# Designing a minibinder for a DUF6933 domain

The target is a DUF6933 domain-containing protein from Pygmaiobacter massiliensis.

Target sequence: MQFGLTIPLQRFLHIKTLCYGEPLDTLYCWDLHKILLHGEPSLLAVHCASRFTFALYAMSVADWDNLNVIAYSGIERSLLEAAIPQEAICNYLERAGTPQQTKTHGRREVAYLNRAWDDVTALDYTVDVEQQWQTLLNHSVNEIPCRCAAREQKASAFEHLAALLQY

Starting binder sequence: SELEEQLEAIEAVLKVLRARLKALEAEAKSASEEEREELIDMELEVLEQKFVVKDARQEVREEMKRRQ

Computed backbone of the complex, before any changes:
């Protein structure tokens, strides 16, 4: 599994220059960015293949220091909330392997991340300030019809994700 | 105010970056395979610059809220 960090996120985390990862199927790649929701540093994560998106509100210093574990956990919860069968989730995570941090995954994938940032910001009013996990925000952003690289038809990120996992 | 002037300057930069991105995307559609690879790299650089500028914009907006 590869976590592509944007340049601003790398600087926020005091990370020196990252390398591009070894070539990997975008199914196992997620691009990450730091955004502000209600003034709180929050994680934005976008699946490179499907454009599936989740936000984690108000990340603590400890959460940022443990980013790989927190983002991996967020991916697992995203798949559960997308109603993906547990067996398919286990197979996906096993094939994805241990997360490593890399540069972002290319022009198309960075454009997906940028659009998700705008969409999440427009849904700022849905933020539940009592929860880190944003069930309503995440559901709402993933219902917005879009195209992804692997699927030319306009559909929700829920539909793209389900189709690409082939369960 | 200083913050309002900063925000105006930031929005002007974002306008330029959006226009530059559109121009590169249009040029890439008609480019040769070799030229397209170079143009894709330039598009990525513009997108990364846009992320830096958008990050600055959200910080200015949050500071303006704090001073209200």
């Amino acid at each position: 599994m590869q976590f592509g960090l944007t340049i601003p996120l790398q600087r926020f985390l005091h990370i020196k220059t990252l390398c591009y990862g070894e070539p990997l199927d975008t199914l196992y790649c997620w691009d990450l960015h730091k955004i502000l929701l209600h003034g709180e540093p929050s994680l934005l994560a976008v699946h490179c293949a499907s454009r599936f998106t989740f936000a984690l509100y108000a990340m603590s210093v400890a959460d940022w220091d443990n980013l790989n574990v927190i983002a991996y956990s967020g991916i697992e919860r995203s798949l559960l909330e997308a109603a993906i069968p547990q067996e398919a989730i286990c197979n996906y995570l096993e094939r994805a392997g241990t997360p490593q941090q890399t540069k972002t995954h290319g022009r198309r994938e960075v454009a997906y991340l940028n659009r998700a940032w705008d969409d999440v910001t427009a849904l700022d009013y849905t933020v539940d300030v009592e929860q880190q996990w944003q069930t309503l925000l995440n559901h709402s952003v993933n219902e917005i019809p879009c195209r992804c690289a692997a699927r030319e038809q306009k559909a929700s990120a829920f539909e793209h994700l389900a189709a690409l996992l082939q369960y | 105010s200083e913050l309002e002037e900063q925000l105006e300057a930031i929005e002007a930069v974002l306008k330029v970056l959006r226009a530059r991105l559109k121009a590169l995307e249009a040029e890439a559609k008609s480019a040769s395979e070799e030229e397209r690879e170079e143009l894709i790299d330039m598009e990525l650089e513009v997108l990364e610059q846009k992320f830096v500028v958008k990050d600055a914009r959200q910080e200015v907006r949050e500071e303006m809220k704090r001073r209200q």

All structures and outcomes here are computed predictions, not laboratory measurements.

## The middle of the binder's second helix

Problem. The first trial takes the starting design as its parent and makes the binder change Phe51→Tyr. How does it rank?

Solution. It ranks far worse, and the parent stays. Phe51 sits among the target's Thr6, Pro8, His33, Val110, Leu113, Asn114 and Trp117, whereas the tyrosine variant has no reliably predicted pose. The added hydroxyl may find neither room nor a hydrogen-bond partner in this pocket.

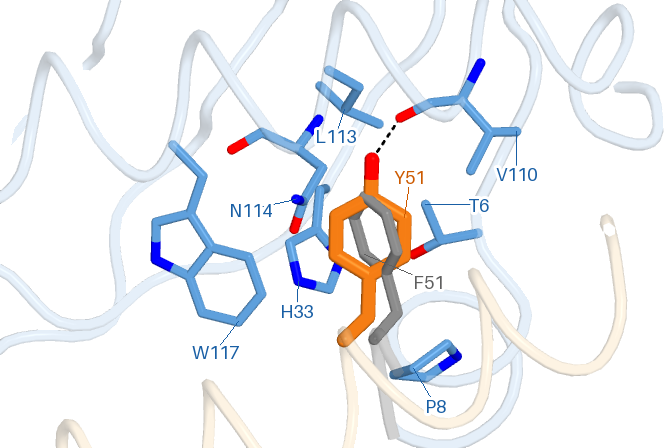
Phe51→Tyr, with the old side chain in gray, the new one in orange and target residues, including Thr6, His33 and Trp117, in blue. Dashes in these pictures mark polar contacts in a single prediction; the description keeps to bonds found in a majority of the models.

Problem. What does Phe51→Leu do at the same position?

Solution. This variant ranks far better and becomes the parent. Leucine gives up the target's Pro8 and His33 but still touches Thr6, Val110, Leu113, Asn114 and Trp117. Nearby, the binder's Leu47 backbone gains a hydrogen bond to target Asn114, and binder Lys54 gains one to that residue's backbone. A smaller hydrophobic side chain seems to let the helix settle more snugly.

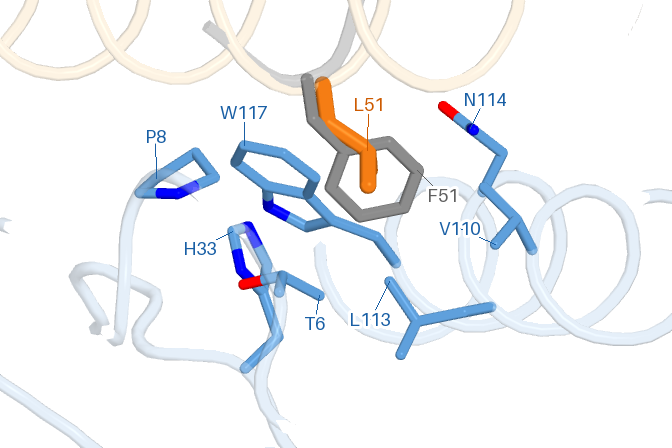
Phe51→Leu among the target's Thr6, Pro8, His33, Val110, Leu113, Asn114 and Trp117.

Problem. With Leu51 in place, how does Asp55→Gly compare?

Solution. It ranks better, so the new parent carries both Leu51 and Gly55. Aspartate lay against the target's Pro8 and formed a salt bridge with Lys34, while glycine only grazes Trp117. Binder Leu51 trades target Leu113 for His33, and binder Val52 and Gln58 lose touch with Pro8 and Ile35, respectively. These losses do not explain the gain, though removing the side chain may relieve crowding.

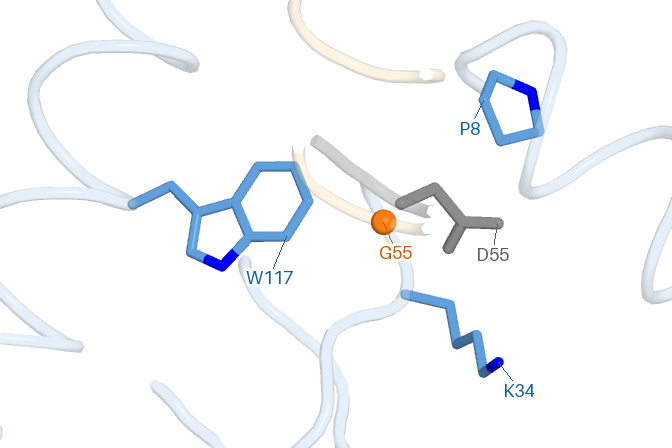
Asp55→Gly beside the target's Pro8, Lys34 and Trp117.

## The rim and the surface around target Asn114

Problem. Near the binder's C-terminal end, what is the effect of Glu62→Leu?

Solution. The ranking is about the same, and the change is not kept. Glutamate rests on the target's loop residue Gly39 and hydrogen-bonds to its backbone. Leucine keeps the packing without the bond, which suggests that this peripheral bond contributes little.

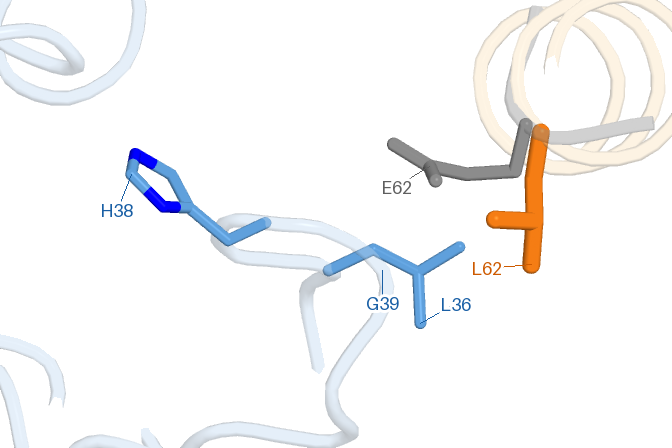
Glu62→Leu near the target's Leu36, His38 and Gly39.

Problem. How does the binder respond to Lys50→Arg?

Solution. It ranks level with the parent, which is retained. Lysine only brushes the target's Asn114, and arginine brushes Asp118 as well without forming a salt bridge. Binder Val52 also regains target Pro8. Swapping one long, positive side chain for another seems to matter little this far to the side.

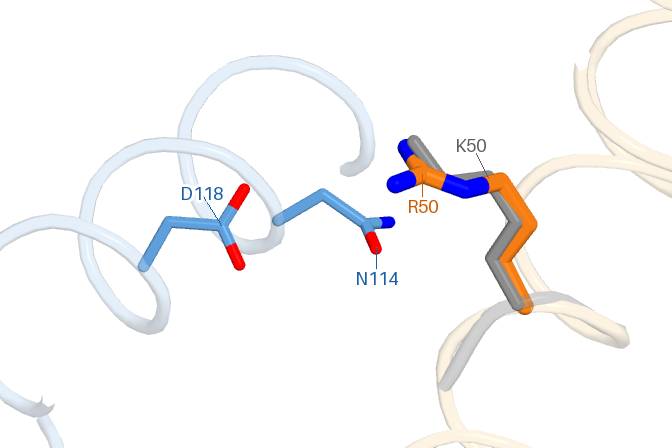
Lys50→Arg next to the target's Asn114 and Asp118.

Problem. One helical turn along, where does Lys54→Met leave the design?

Solution. It ranks far worse and is dropped. Lys54 lies against the target's Trp117, hydrogen-bonds to both the side chain and backbone of Asn114, and forms a salt bridge with Asp118. Methionine preserves only the Trp117 packing. Binder Arg57 picks up a salt bridge to Asp118 and Leu51 reaches target Leu113, but neither rescues the design. The precisely placed amino group of lysine is probably what matters.

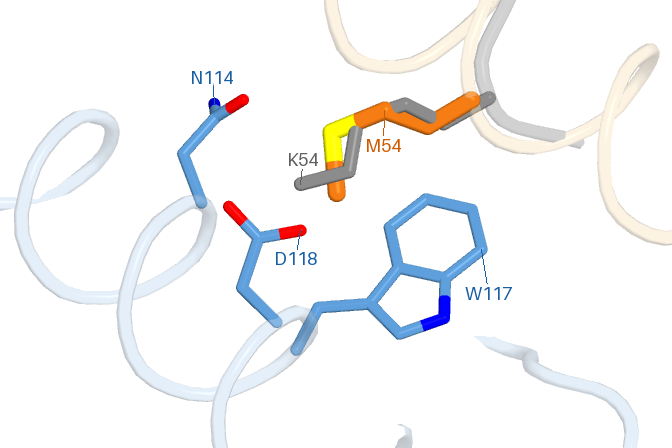
Lys54→Met against the target's Asn114, Trp117 and Asp118.

Problem. What follows from the binder change Leu51→Gln?

Solution. The design ranks far worse, so Leu51 stays. In the parent, leucine nestles against the target's Thr6, His33, Asn114 and Trp117; with glutamine, no dependable binding mode emerges. The side chains are similar in size, so the likely cost is burying a polar amide without suitable partners.

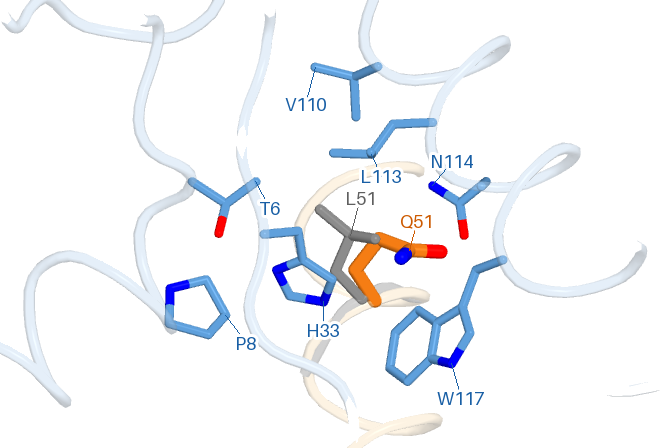
Leu51→Gln, overlaid on the parent's pose, with target residues including Thr6, His33, Asn114 and Trp117.

## The patch around target Arg107 and Val110

Problem. How does the same substitution fare one turn earlier, as Leu47→Gln?

Solution. It ranks about the same and is not carried forward. Leu47 covers the target's Arg107, Val110 and Ala111, and its backbone hydrogen-bonds to Asn114. Glutamine loses Arg107 but keeps the rest and adds a side-chain hydrogen bond to Asn114, which binder Lys50 now also leans on. Here the amide has a partner, and that may offset the lost packing.

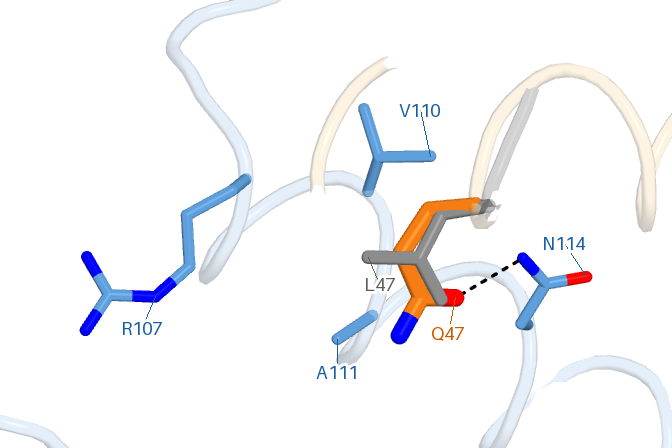
Leu47→Gln facing the target's Arg107, Val110, Ala111 and Asn114.

Problem. And what about Leu47→Val?

Solution. Valine ranks far worse, leaving the parent in place. It touches only the target's Val110, losing Arg107, Ala111 and the backbone hydrogen bond to Asn114. Binder Ile40 also comes away from Arg107, and a new salt bridge from binder Glu25 to that arginine does not compensate. Valine is short and branches at its beta carbon, next to the backbone, so it probably cannot span this patch.

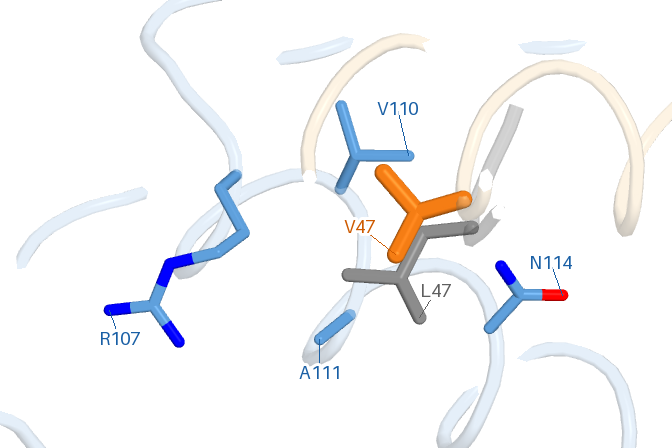
Leu47→Val with the target's Arg107, Val110, Ala111 and Asn114.

Problem. Another turn back along the binder helix, how does Leu44→Lys rank?

Solution. It ranks far worse and is set aside. Leu44 rests on the target's Arg107 and Val110, and the lysine variant cannot be placed on the target with confidence. A plausible cause is a positive charge pressed between an arginine and a hydrophobic side chain.

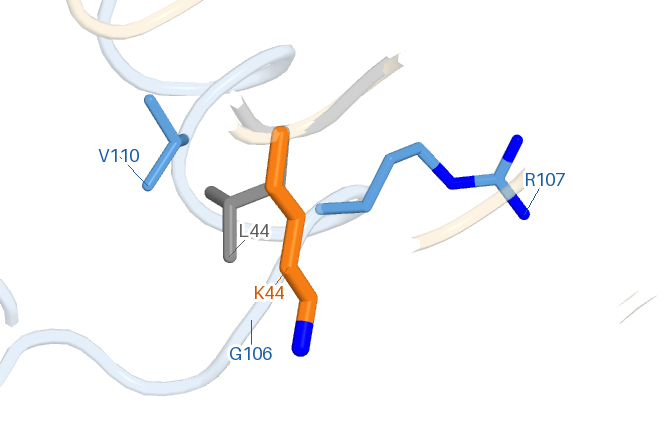
Leu44→Lys, superimposed on the parent's pose, by the target's Gly106, Arg107 and Val110.

Problem. What happens when the binder's leucine becomes its isomer, in Leu47→Ile?

Solution. The variant ranks worse, though less severely than valine, and Leu47 remains. Isoleucine likewise holds only the target's Val110, losing Arg107, Ala111 and the backbone bond to Asn114. Since it matches leucine in size, shape is the likely problem: both beta-branched residues lose the Ala111 and Asn114 contacts that leucine and glutamine keep.

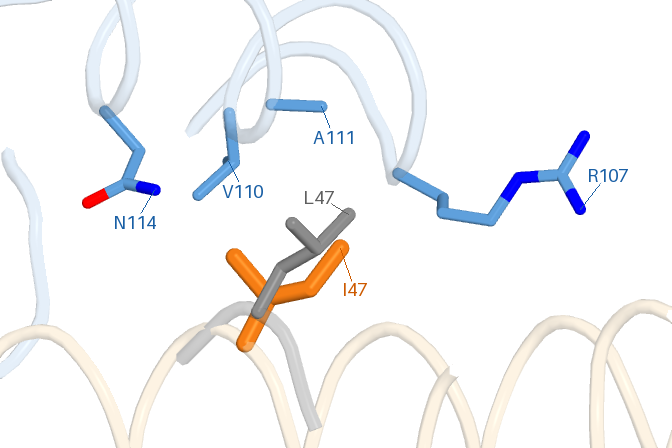
Leu47→Ile alongside the target's Arg107, Val110, Ala111 and Asn114.

## The side facing target Pro8, His33 and Lys34

Problem. How does adding a side chain to the binder with Gly55→Val turn out?

Solution. It ranks worse, and glycine is kept. Valine packs against the target's Pro8 and Trp117, and several neighbors in the binder gain contacts too. However, the binder's Leu47 loses its backbone bond to target Asn114, and Leu51 shifts from target His33 to Leu113. As with aspartate, a side chain here may nudge the helix out of its preferred position.

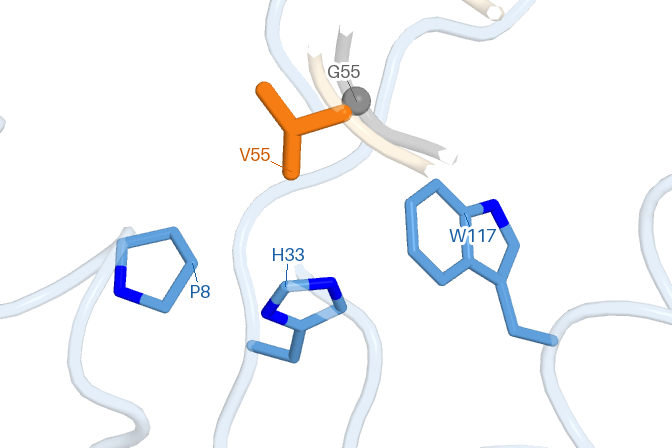
Gly55→Val near the target's Pro8, His33 and Trp117.

Problem. What comes of shortening an acidic binder residue with Glu59→Asp?

Solution. The ranking hardly moves, and the parent stands. Glutamate forms a salt bridge with the target's Lys34, whereas the shorter aspartate loses it and merely skims Leu36. The bridge appears dispensable, perhaps because water competes for charges at the edge of an interface.

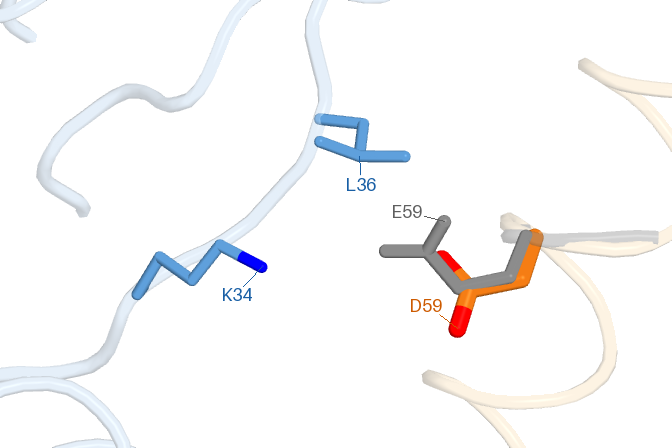
Glu59→Asp beside the target's Lys34 and Leu36.

Problem. With Gly55 now in the parent, how does Leu51→Tyr rank?

Solution. It ranks far worse and is discarded. Leucine's fit against the target's Thr6, His33, Asn114 and Trp117 gives way to a prediction with no trustworthy pose. Tyrosine fares poorly with either aspartate or glycine at binder position 55, which suggests that the pocket itself disfavors its bulk and hydroxyl.

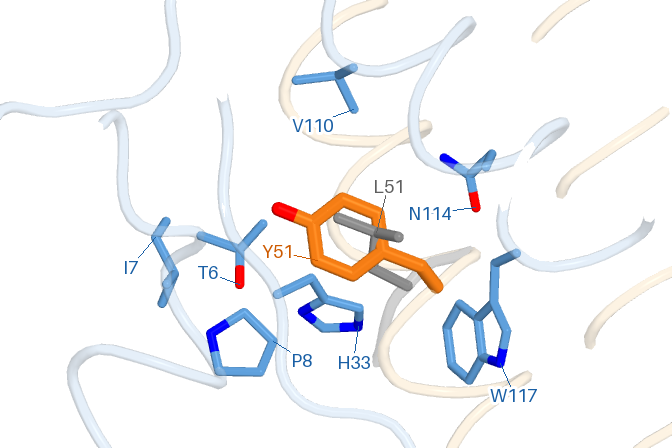
Leu51→Tyr surrounded by the target's Thr6, Ile7, Pro8, His33, Val110, Asn114 and Trp117.

## Along the target helix from Arg107 to Asp118

Problem. Where does the binder change Leu44→Gln rank?

Solution. It comes out about even with the parent and is not adopted. Glutamine gives up the target's Val110 but packs on Gly106 and Arg107 and hydrogen-bonds to the Arg107 backbone. Binder Glu48 takes up contact with Val110. Polarity is therefore tolerated at 44, which points to charge, or perhaps length, as the trouble with lysine.

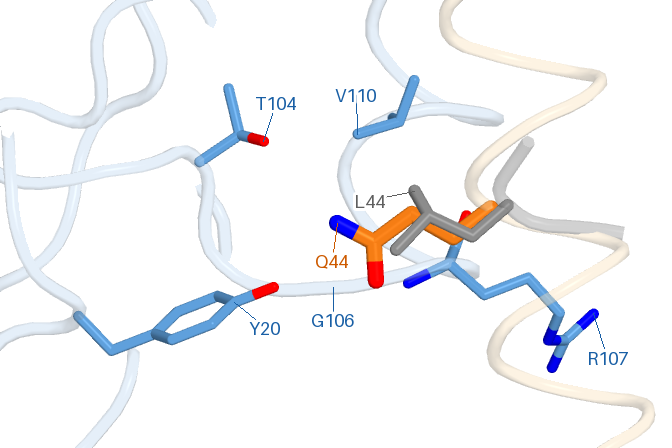
Leu44→Gln near the target's Tyr20, Thr104, Gly106, Arg107 and Val110.

Problem. Next door in the binder, what does Glu43→Leu do?

Solution. The design ranks much the same, so Glu43 stays. Glutamate both packs on the target's Arg107 and forms a salt bridge with it, while leucine only packs. Binder Arg36 also ends up near that like-charged arginine, and binder Lys50 settles on target Asn114. The salt bridge seems to add little.

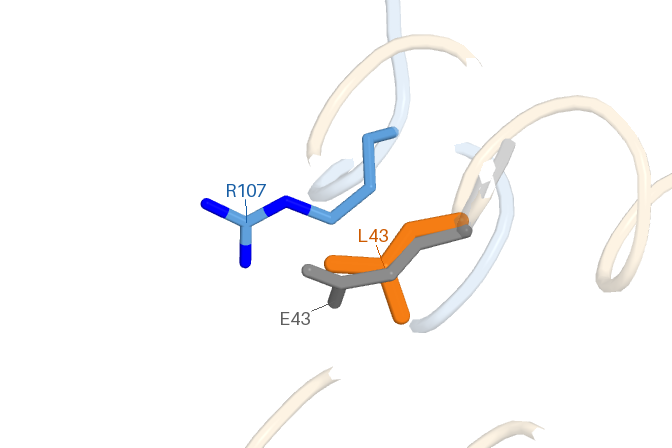
Glu43→Leu against the target's Arg107.

Problem. How does the binder fare with Lys54→Ile?

Solution. It ranks far worse and is not kept. Like methionine, isoleucine retains the target's Trp117 but loses the hydrogen bonds to Asn114 and the salt bridge with Asp118. Binder Leu47 also loses target Val110 and its own bond to Asn114. New contacts, including a hydrogen bond from binder Glu48 to the target's Ile7 backbone, do not make up the difference. Both replacements suggest that hydrophobic packing alone is insufficient at 54.

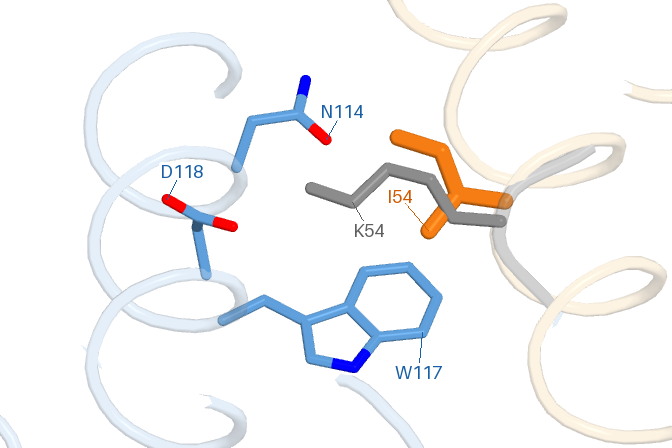
Lys54→Ile with the target's Asn114, Trp117 and Asp118.

Problem. What is the result of reversing a binder charge with Glu43→Arg?

Solution. The ranking is essentially unchanged, and the parent is retained. Arginine still packs on the target's Arg107, but like charges replace the salt bridge, and binder Ile40 loses its contact there. Acidic, hydrophobic and basic residues all rank alike at 43, perhaps because their tips can turn toward solvent.

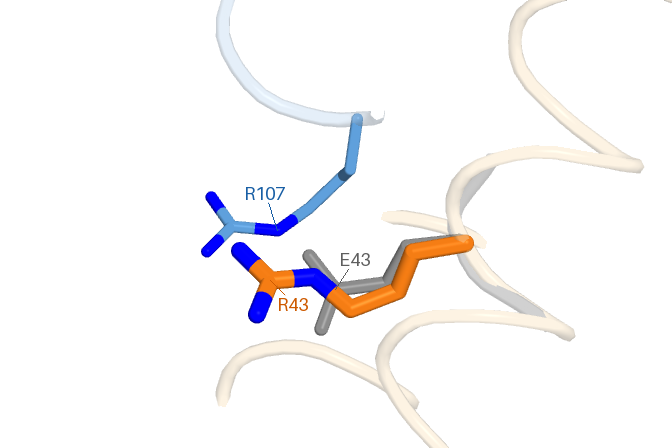
Glu43→Arg next to the target's Arg107.

## What this target wants from a binder

The best design overall carries Phe51→Leu + Asp55→Gly. It ranks far better than the starting design, and its interface is predicted with confidence.

Final binder sequence: SELEEQLEAIEAVLKVLRARLKALEAEAKSASEEEREELIDMELEVLEQKLVVKGARQEVREEMKRRQ

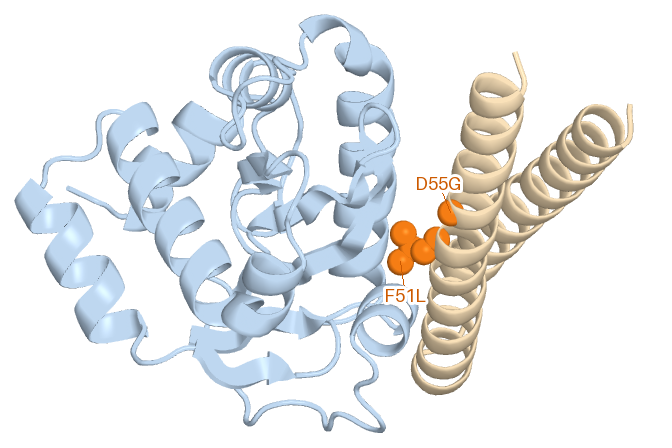
The final complex, with the target in pale blue, the binder in pale orange and the changed positions, Leu51 and Gly55, as orange spheres.

The predictions favor a binder helix anchored by positions 47, 51 and 54, which all meet the target's Asn114. At 51 they favor leucine, a medium-sized hydrophobic residue, in the pocket by target Thr6, His33 and Trp117; phenylalanine, tyrosine and glutamine all rank far worse. At 54 they favor lysine, which lies along target Trp117 and engages Asn114 and Asp118 through its charged tip, over hydrophobic methionine or isoleucine. At 47 they favor leucine or glutamine, which reach target Val110 and Ala111, over beta-branched valine or isoleucine.

Around this core, the predictions prefer glycine to aspartate or valine at binder position 55, and accept leucine or glutamine but not lysine at 44. Binder Ile40 and Gln58 also touch the target, but no trial tests them. Positions 43, 50, 59 and 62 tolerate the changes tried, even when a salt bridge or hydrogen bond disappears. The computed rankings thus favor a close fit at the center over extra contacts at the rim.